A phenylalanine on a helix, with leucines and isoleucines around it, marks the site on this target, a TIR domain-containing protein from Alphaproteobacteria. The binder is a nanobody of 121 residues. All structures and binding outcomes here are computed, and none is measured.

Target sequence: MAKATEPKPRMFIGSSVEGLSVAYSIQESLEHDVEATVWNQGVFELSRYTLEALIDALADSDFALFVLQPDDVVQLRDAEKQAVRDNVIFELGLFIGRIGKERCFLVMPRGVDNFHLPTDLLGITPGQYEPEREDGNLLAALGPACQRVRRSVKALGRLQIPTTENAAALTTVQEAGDLTEDPDDCLSLIQSWMGSRSSQENGRAIRYSDVDRELKLVPGSAERYIEEAAKRWRYEVERRGKDTILFSKTSGLKRTIKVV

Starting nanobody: QWQLVESGGGLVQAGGSLRLSCTASGFTSRILAMGWYRQTAGNEREWVAWILEVGITSYADSVKGRFTISRDNAKNTVYLQMNSLKPEDTAVYYCAALTLSRIRRPPTMYWGQGTPVTVSS

Here is the predicted structure of the unmutated complex.
Amino acid sequence: MAKATEPKPRMFIGSSVEGLSVAYSIQESLEHDVEATVWNQGVFELSRYTLEALIDALADSDFALFVLQPDDVVQLRDAEKQAVRDNVIFELGLFIGRIGKERCFLVMPRGVDNFHLPTDLLGITPGQYEPEREDGNLLAALGPACQRVRRSVKALGRLQIPTTENAAALTTVQEAGDLTEDPDDCLSLIQSWMGSRSSQENGRAIRYSDVDRELKLVPGSAERYIEEAAKRWRYEVERRGKDTILFSKTSGLKRTIKVV
Amino acid sequence: QWQLVESGGGLVQAGGSLRLSCTASGFTSRILAMGWYRQTAGNEREWVAWILEVGITSYADSVKGRFTISRDNAKNTVYLQMNSLKPEDTAVYYCAALTLSRIRRPPTMYWGQGTPVTVSS
Repeated sequence: MAKATEPKPRMFIGSSVEGLSVAYSIQESLEHDVEATVWNQGVFELSRYTLEALIDALADSDFALFVLQPDDVVQLRDAEKQAVRDNVIFELGLFIGRIGKERCFLVMPRGVDNFHLPTDLLGITPGQYEPEREDGNLLAALGPACQRVRRSVKALGRLQIPTTENAAALTTVQEAGDLTEDPDDCLSLIQSWMGSRSSQENGRAIRYSDVDRELKLVPGSAERYIEEAAKRWRYEVERRGKDTILFSKTSGLKRTIKVV
Repeated sequence: QWQLVESGGGLVQAGGSLRLSCTASGFTSRILAMGWYRQTAGNEREWVAWILEVGITSYADSVKGRFTISRDNAKNTVYLQMNSLKPEDTAVYYCAALTLSRIRRPPTMYWGQGTPVTVSS
């Protein structure tokens, strides 16, 4: 395969001051795969980091990786659980929303049993490394985690962004037509909408046209996608009407998930 | 068209409490985060708190432990509960929303009109 000097993907690496040696080792390990920029979270805290600077990093990144350390532990009344600093988890969640979870990585040391991470909510499995190697070789300790990152980077490449002319045209079209048609977007919106409602509200008859209008979907979208969206919350169809649907919860089987 | 409508501001004694709310409507793009900024006379706008769609929160150090951001997805509304208020909290408070662009452009920040909060000593 000819290498036509295509620019390397760009990676945001977020780290506390205490994690910088790990972050720089990851940057070194991936130097042929990404153009990585290490962002010191201590700088964010000390310099009153603004959302504008984070928005710029979001726009400039194809991938994101966050280094967690035990020093990120929050000492609170809920002391049975260690918590990563709110800023790290918030930033990770923001990148996941912007560039997708498949482009976001989390690296942490082994043996931190008290880490409480909302990884199930974010859909990310952390990569782990041995922090206490006998030889002290951090680059070697991070090898397995970096190899998994490298495979994903090679598979996904840079985010595809329209050219300026195409972007202007697409922006104009979207402003004139504001309805969502993409199947994945429609499903995601219906899932979020249904998840934001109480079980009592979801247990009432739902009119497809109301959902389409509320979420600004192309007409017919709710009828097409709402049953799949409802499976996310473990609802089953109780009754289908002409323009309505009624759901009920799966009785006594919350922990059982059927494979399709 | 999109709107961010704030309410709940007003005058309060030091040590008191206020609850701000912000309702988002008319957005065609997915909202990644909603939050609050504040601005005092003669100063730049200062970040206060953010909340993600899934409920993960982040706070500025100056308000941690005193302010709590929350959301009511059924009402598409975000709240800022402000307790143990100090005169230094006096500012115009702005609701903000950060959206995901469908065309993969940088996320766009949207601002409310602001609601004034005055904390008297």

Residues are numbered sequentially along each chain, not by an antibody scheme, which makes that phenylalanine F90. Each mutant is compared with the parent sequence, meaning the best design up to that point.

## Aspartate at 58

Does S58->D in CDR2 weaken or strengthen binding to the target?

Prediction: It weakens binding greatly. The serine hydrogen-bonds to target N87 and rests against F90, while the mutant has no reliable pose. A plausible reason is that a carboxylate is costly to bury beside an aromatic ring, especially near the target's acidic D86.

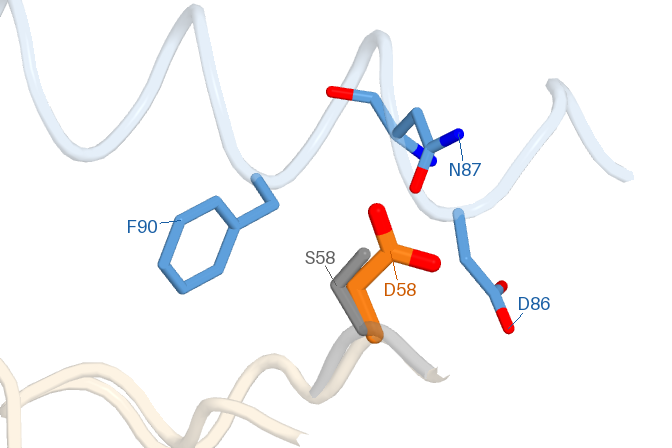
S58->D is shown near target D86, N87 and F90, with the old side chain gray, the new one orange and target residues blue. These views use one predicted model apiece and draw its polar contacts as dashes; only those that persist from model to model count as bonds in the text.

## Tyrosine at 107

What does P107->Y in CDR3 do to affinity?

Prediction: It lowers it. The proline only grazes target I55 and R98, and with tyrosine the binder cannot be placed with confidence. The large ring may not fit, or the loop may need proline's rigid backbone.

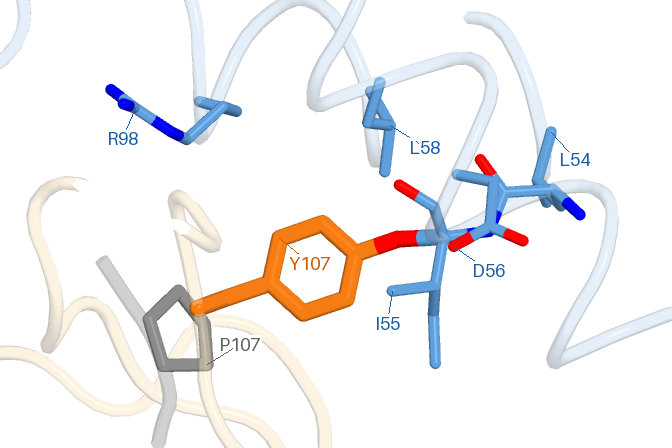
P107->Y is shown with target L54, I55, D56, L58 and R98.

## Phenylalanine at 106

How would P106->F in CDR3 change the interaction?

Prediction: It would weaken it. This proline just brushes target A59, and the mutant yields no trustworthy pose to inspect. Too much bulk at this point in the loop is one possible cause.

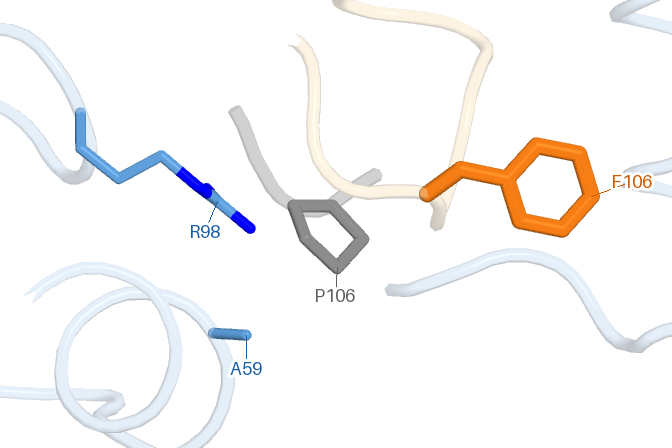
P106->F is shown with target A59 and R98.

## Leucine at 109

Does M109->L in CDR3 tend to improve or spoil binding?

Prediction: It tends to improve it, and the swap enters the parent sequence. Both side chains lie against target L51, but the pose shifts and the backbone of binder R105 gains a hydrogen bond to target R98. Leucine is less flexible than methionine, so it may make the same nonpolar contact while giving up less freedom.

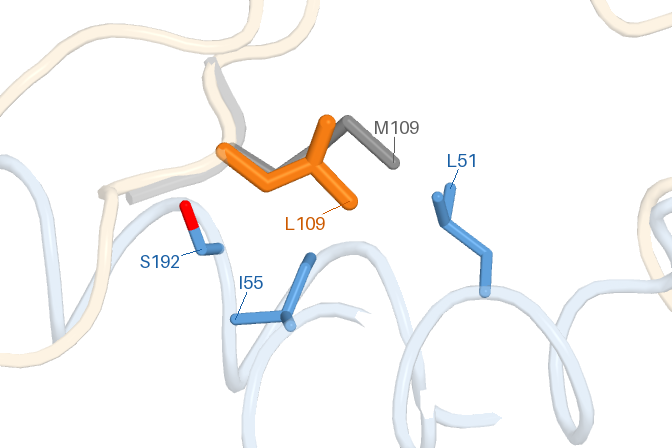
M109->L is shown with target L51, I55 and S192.

## Threonine at 109

Does L109->T weaken or strengthen binding?

Prediction: It weakens it, so leucine stays. The binder shifts, and threonine gives up the contact with target L51 for a glancing one with I55. It is probably too short and polar for a patch that both leucine and methionine reach.

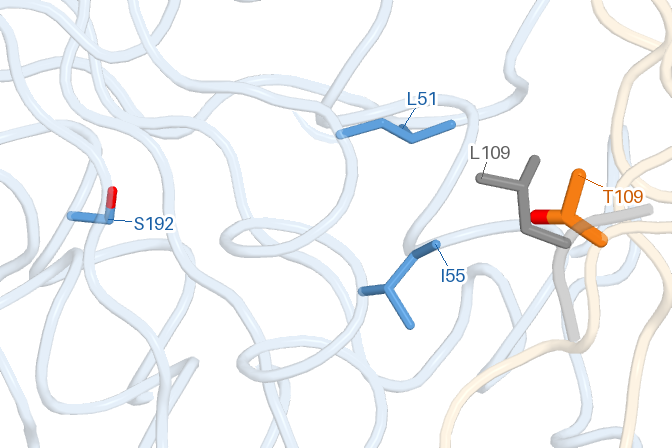
L109->T is shown with target L51, I55 and S192.

## Isoleucine at 58, leucine at 105

What do S58->I in CDR2 and R105->L in CDR3 together do to affinity?

Prediction: They raise it, and both are carried forward. In the parent sequence, S58 touches only target F90, whereas isoleucine meets both N87 and F90 in a shifted pose. Leucine at 105 loses arginine's hydrogen bonds to target T180 and the backbones of G177 and L179, but keeps its own backbone bond to R98. Better nonpolar cover for F90 could explain the gain, though neither swap can be credited alone.

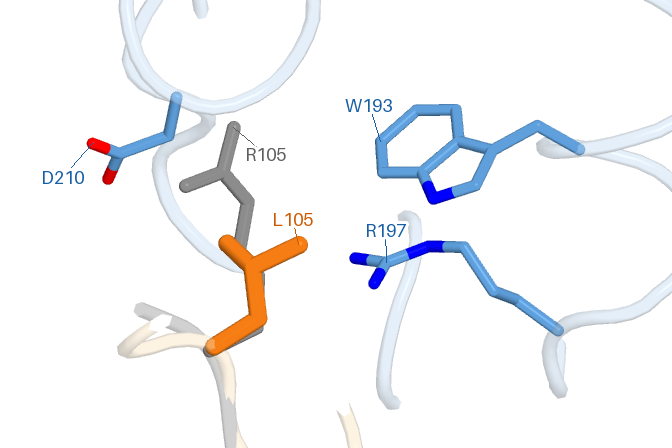
R105->L is shown with target W193, R197 and D210.

## Tryptophan at 58

How would I58->W change the interaction?

Prediction: It would weaken it. Tryptophan reaches target F44 and L46 as well as N87 and F90, but the pose moves, parting binder Y37 from target L51 and binder L109 from target I55. The big ring seems to win local contact at the expense of the wider fit.

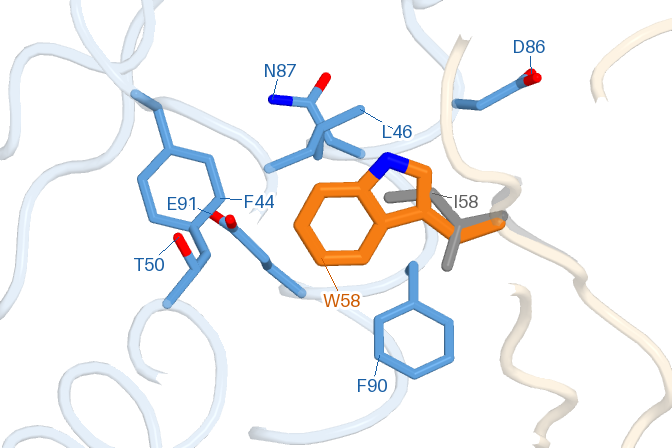
I58->W is shown with target residues including F44, L46, N87 and F90.

## Alanine at 32, glutamine at 110

Do L32->A in CDR1 and Y110->Q in CDR3 tend to improve or spoil binding?

Prediction: They seem to do neither, and the parent sequence stands. Alanine loses leucine's contacts with target L94 and G97, while position 110 has no stable partner before or after. The pose shifts, and binder P106 leaves target A59. The contacts do not explain why these losses cost so little.

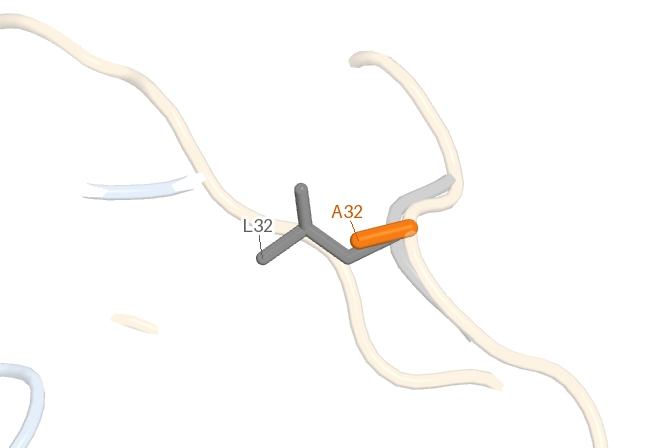
L32->A is shown, with no target residue near enough to draw.

## Arginine at 58

Does I58->R weaken or strengthen binding?

Prediction: It weakens it greatly. Where isoleucine touches target N87 and F90, arginine lies along L46, D86 and F90 and hydrogen-bonds to N87. The shifted pose also lets binder R30 bond to the backbone of target G97, and binder L32 reach target R98. These added contacts do not account for the drop. Since aspartate also fares badly here, the likely cost is burying a charge beside F90.

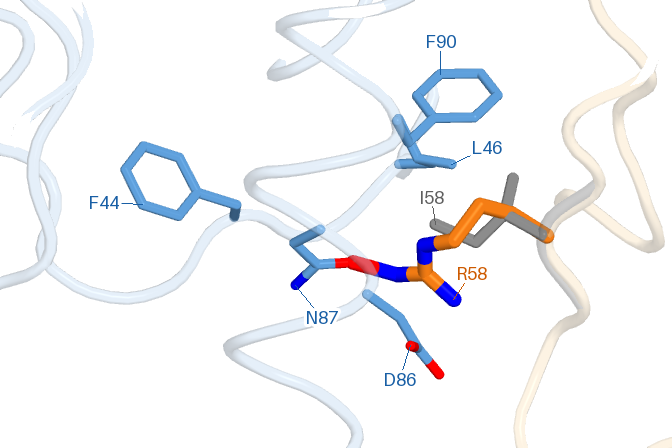
I58->R is shown with target F44, L46, D86, N87 and F90.

## Lysine at 104

What does R104->K in CDR3 do to affinity?

Prediction: It leaves it about unchanged, and arginine stays. The arginine skims target R98, L159 and I161, while lysine settles against T163. As the pose shifts, binder W50 gains target L46 and binder P107 gains I55, but binder Y37, I56 and P106 lose target L51, L122 and A59, respectively. The charge is conserved, and the gains and losses may cancel.

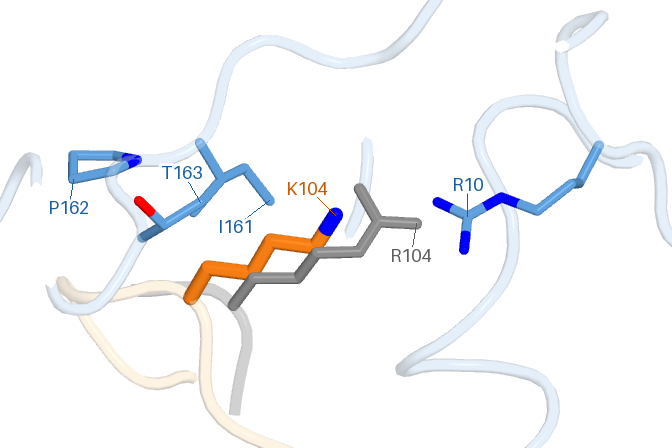
R104->K is shown with target R10, I161, P162 and T163.

## Arginine at 107

How would P107->R change the interaction?

Prediction: It would weaken it sharply. Proline now nestles against target L58, A59 and R98. The mutant takes a different pose, with arginine against target S196 and R197 and in a salt bridge with E201. That ion pair apparently cannot replace the original fit. As with tyrosine, the result suggests that this spot suits a compact, rigid residue.

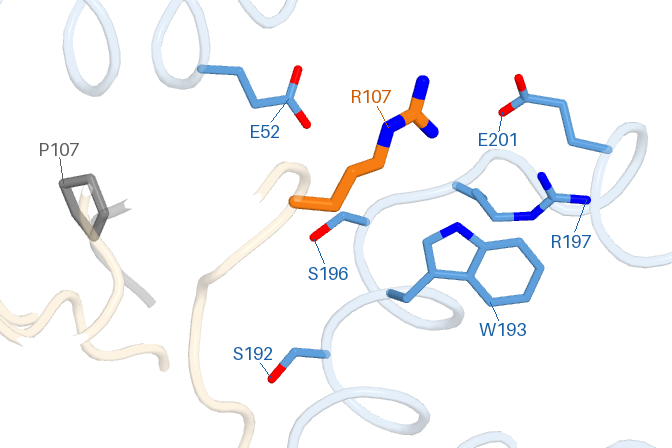
P107->R is shown with target residues including S196, R197 and E201.

## Alanine at 106

Does P106->A tend to improve or spoil binding?

Prediction: It tends to improve it, and this mutant becomes the parent sequence. Proline leans on target A59, whereas alanine has no lasting contact. In the shifted pose, binder R30 hydrogen-bonds to the backbone of target G97, and binder P107 trades target R98 for I55. The benefit may be indirect: alanine could relax the loop without adding the bulk of phenylalanine.

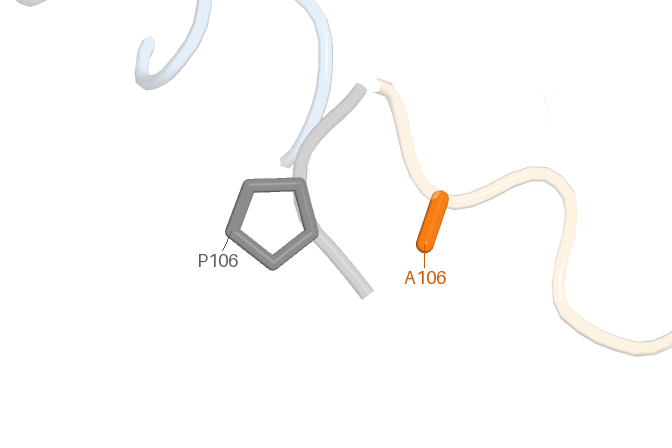
P106->A is shown, with no target residue near enough to draw.

## Histidine at 100

Does L100->H in CDR3 weaken or strengthen binding?

Prediction: It weakens it. Both residues sit against target R98, but the pose shifts and binder P107 loses target I55. Leucine may match the nonpolar stem of that arginine better than a polar ring does.

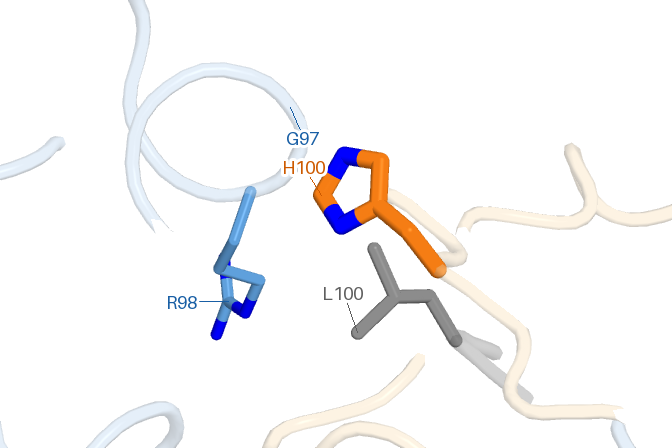
L100->H is shown with target G97 and R98.

## Aspartates at 101 and 110

What do S101->D and Y110->D in CDR3 together do to affinity?

Prediction: They leave it much the same, and neither is kept. In the parent sequence both residues touch target D184, and Y110 hydrogen-bonds to it. Neither aspartate holds a contact, as might be expected of like charges. The pose shifts, with binder L98 replacing L32 against target L94 and binder I103 losing target L189. The even result suggests that these two contacts with D184 contribute little.

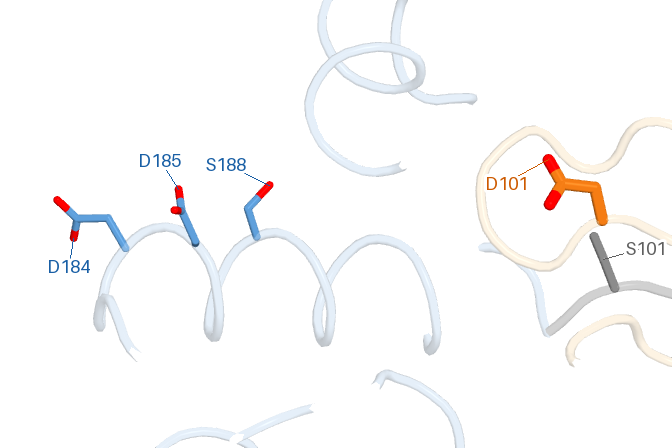
S101->D is shown with target D184, D185 and S188.

## The best design

Which sequence comes out on top? It carries S58->I, R105->L, P106->A and M109->L. It is predicted to bind far better than the start, with a confidently modelled interface.

Final nanobody: QWQLVESGGGLVQAGGSLRLSCTASGFTSRILAMGWYRQTAGNEREWVAWILEVGITIYADSVKGRFTISRDNAKNTVYLQMNSLKPEDTAVYYCAALTLSRIRLAPTLYWGQGTPVTVSS

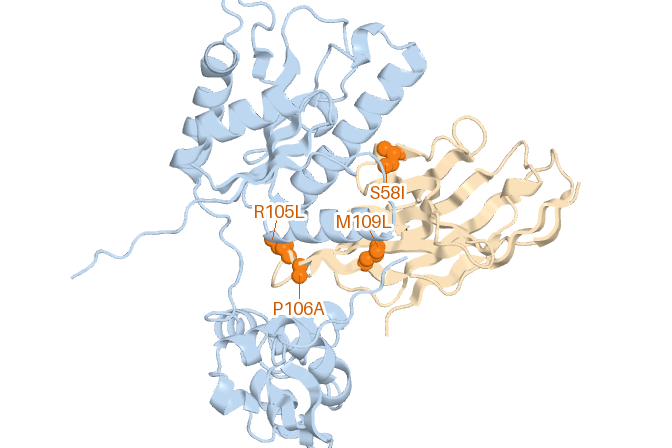
The whole final complex is shown with the target pale blue, the binder pale orange and the side chains that differ from the start as orange spheres.

## What does this target want from a binder?

The predictions favor nonpolar side chains of moderate size against the target's helices. Binder W50, L52 and I58 surround target F90, binder L109 covers target L51 and I55, and binder P107 fits against target I55, L58 and A59. Target R98 meets binder L100 and the backbone of L105. W50 and L52 are never varied, so their importance is inferred from contacts alone.

Among the residues tried, the predictions prefer leucine at 100 and 109, proline at 107, alanine at 106, and isoleucine at 58 together with leucine at 105. They tolerate lysine at 104 and the paired swaps involving 32, 101 and 110. They disfavor either charge or a large ring at 58, threonine at 109, histidine at 100, and bulky residues at 106 or 107, even where a swap brings a new hydrogen bond or salt bridge.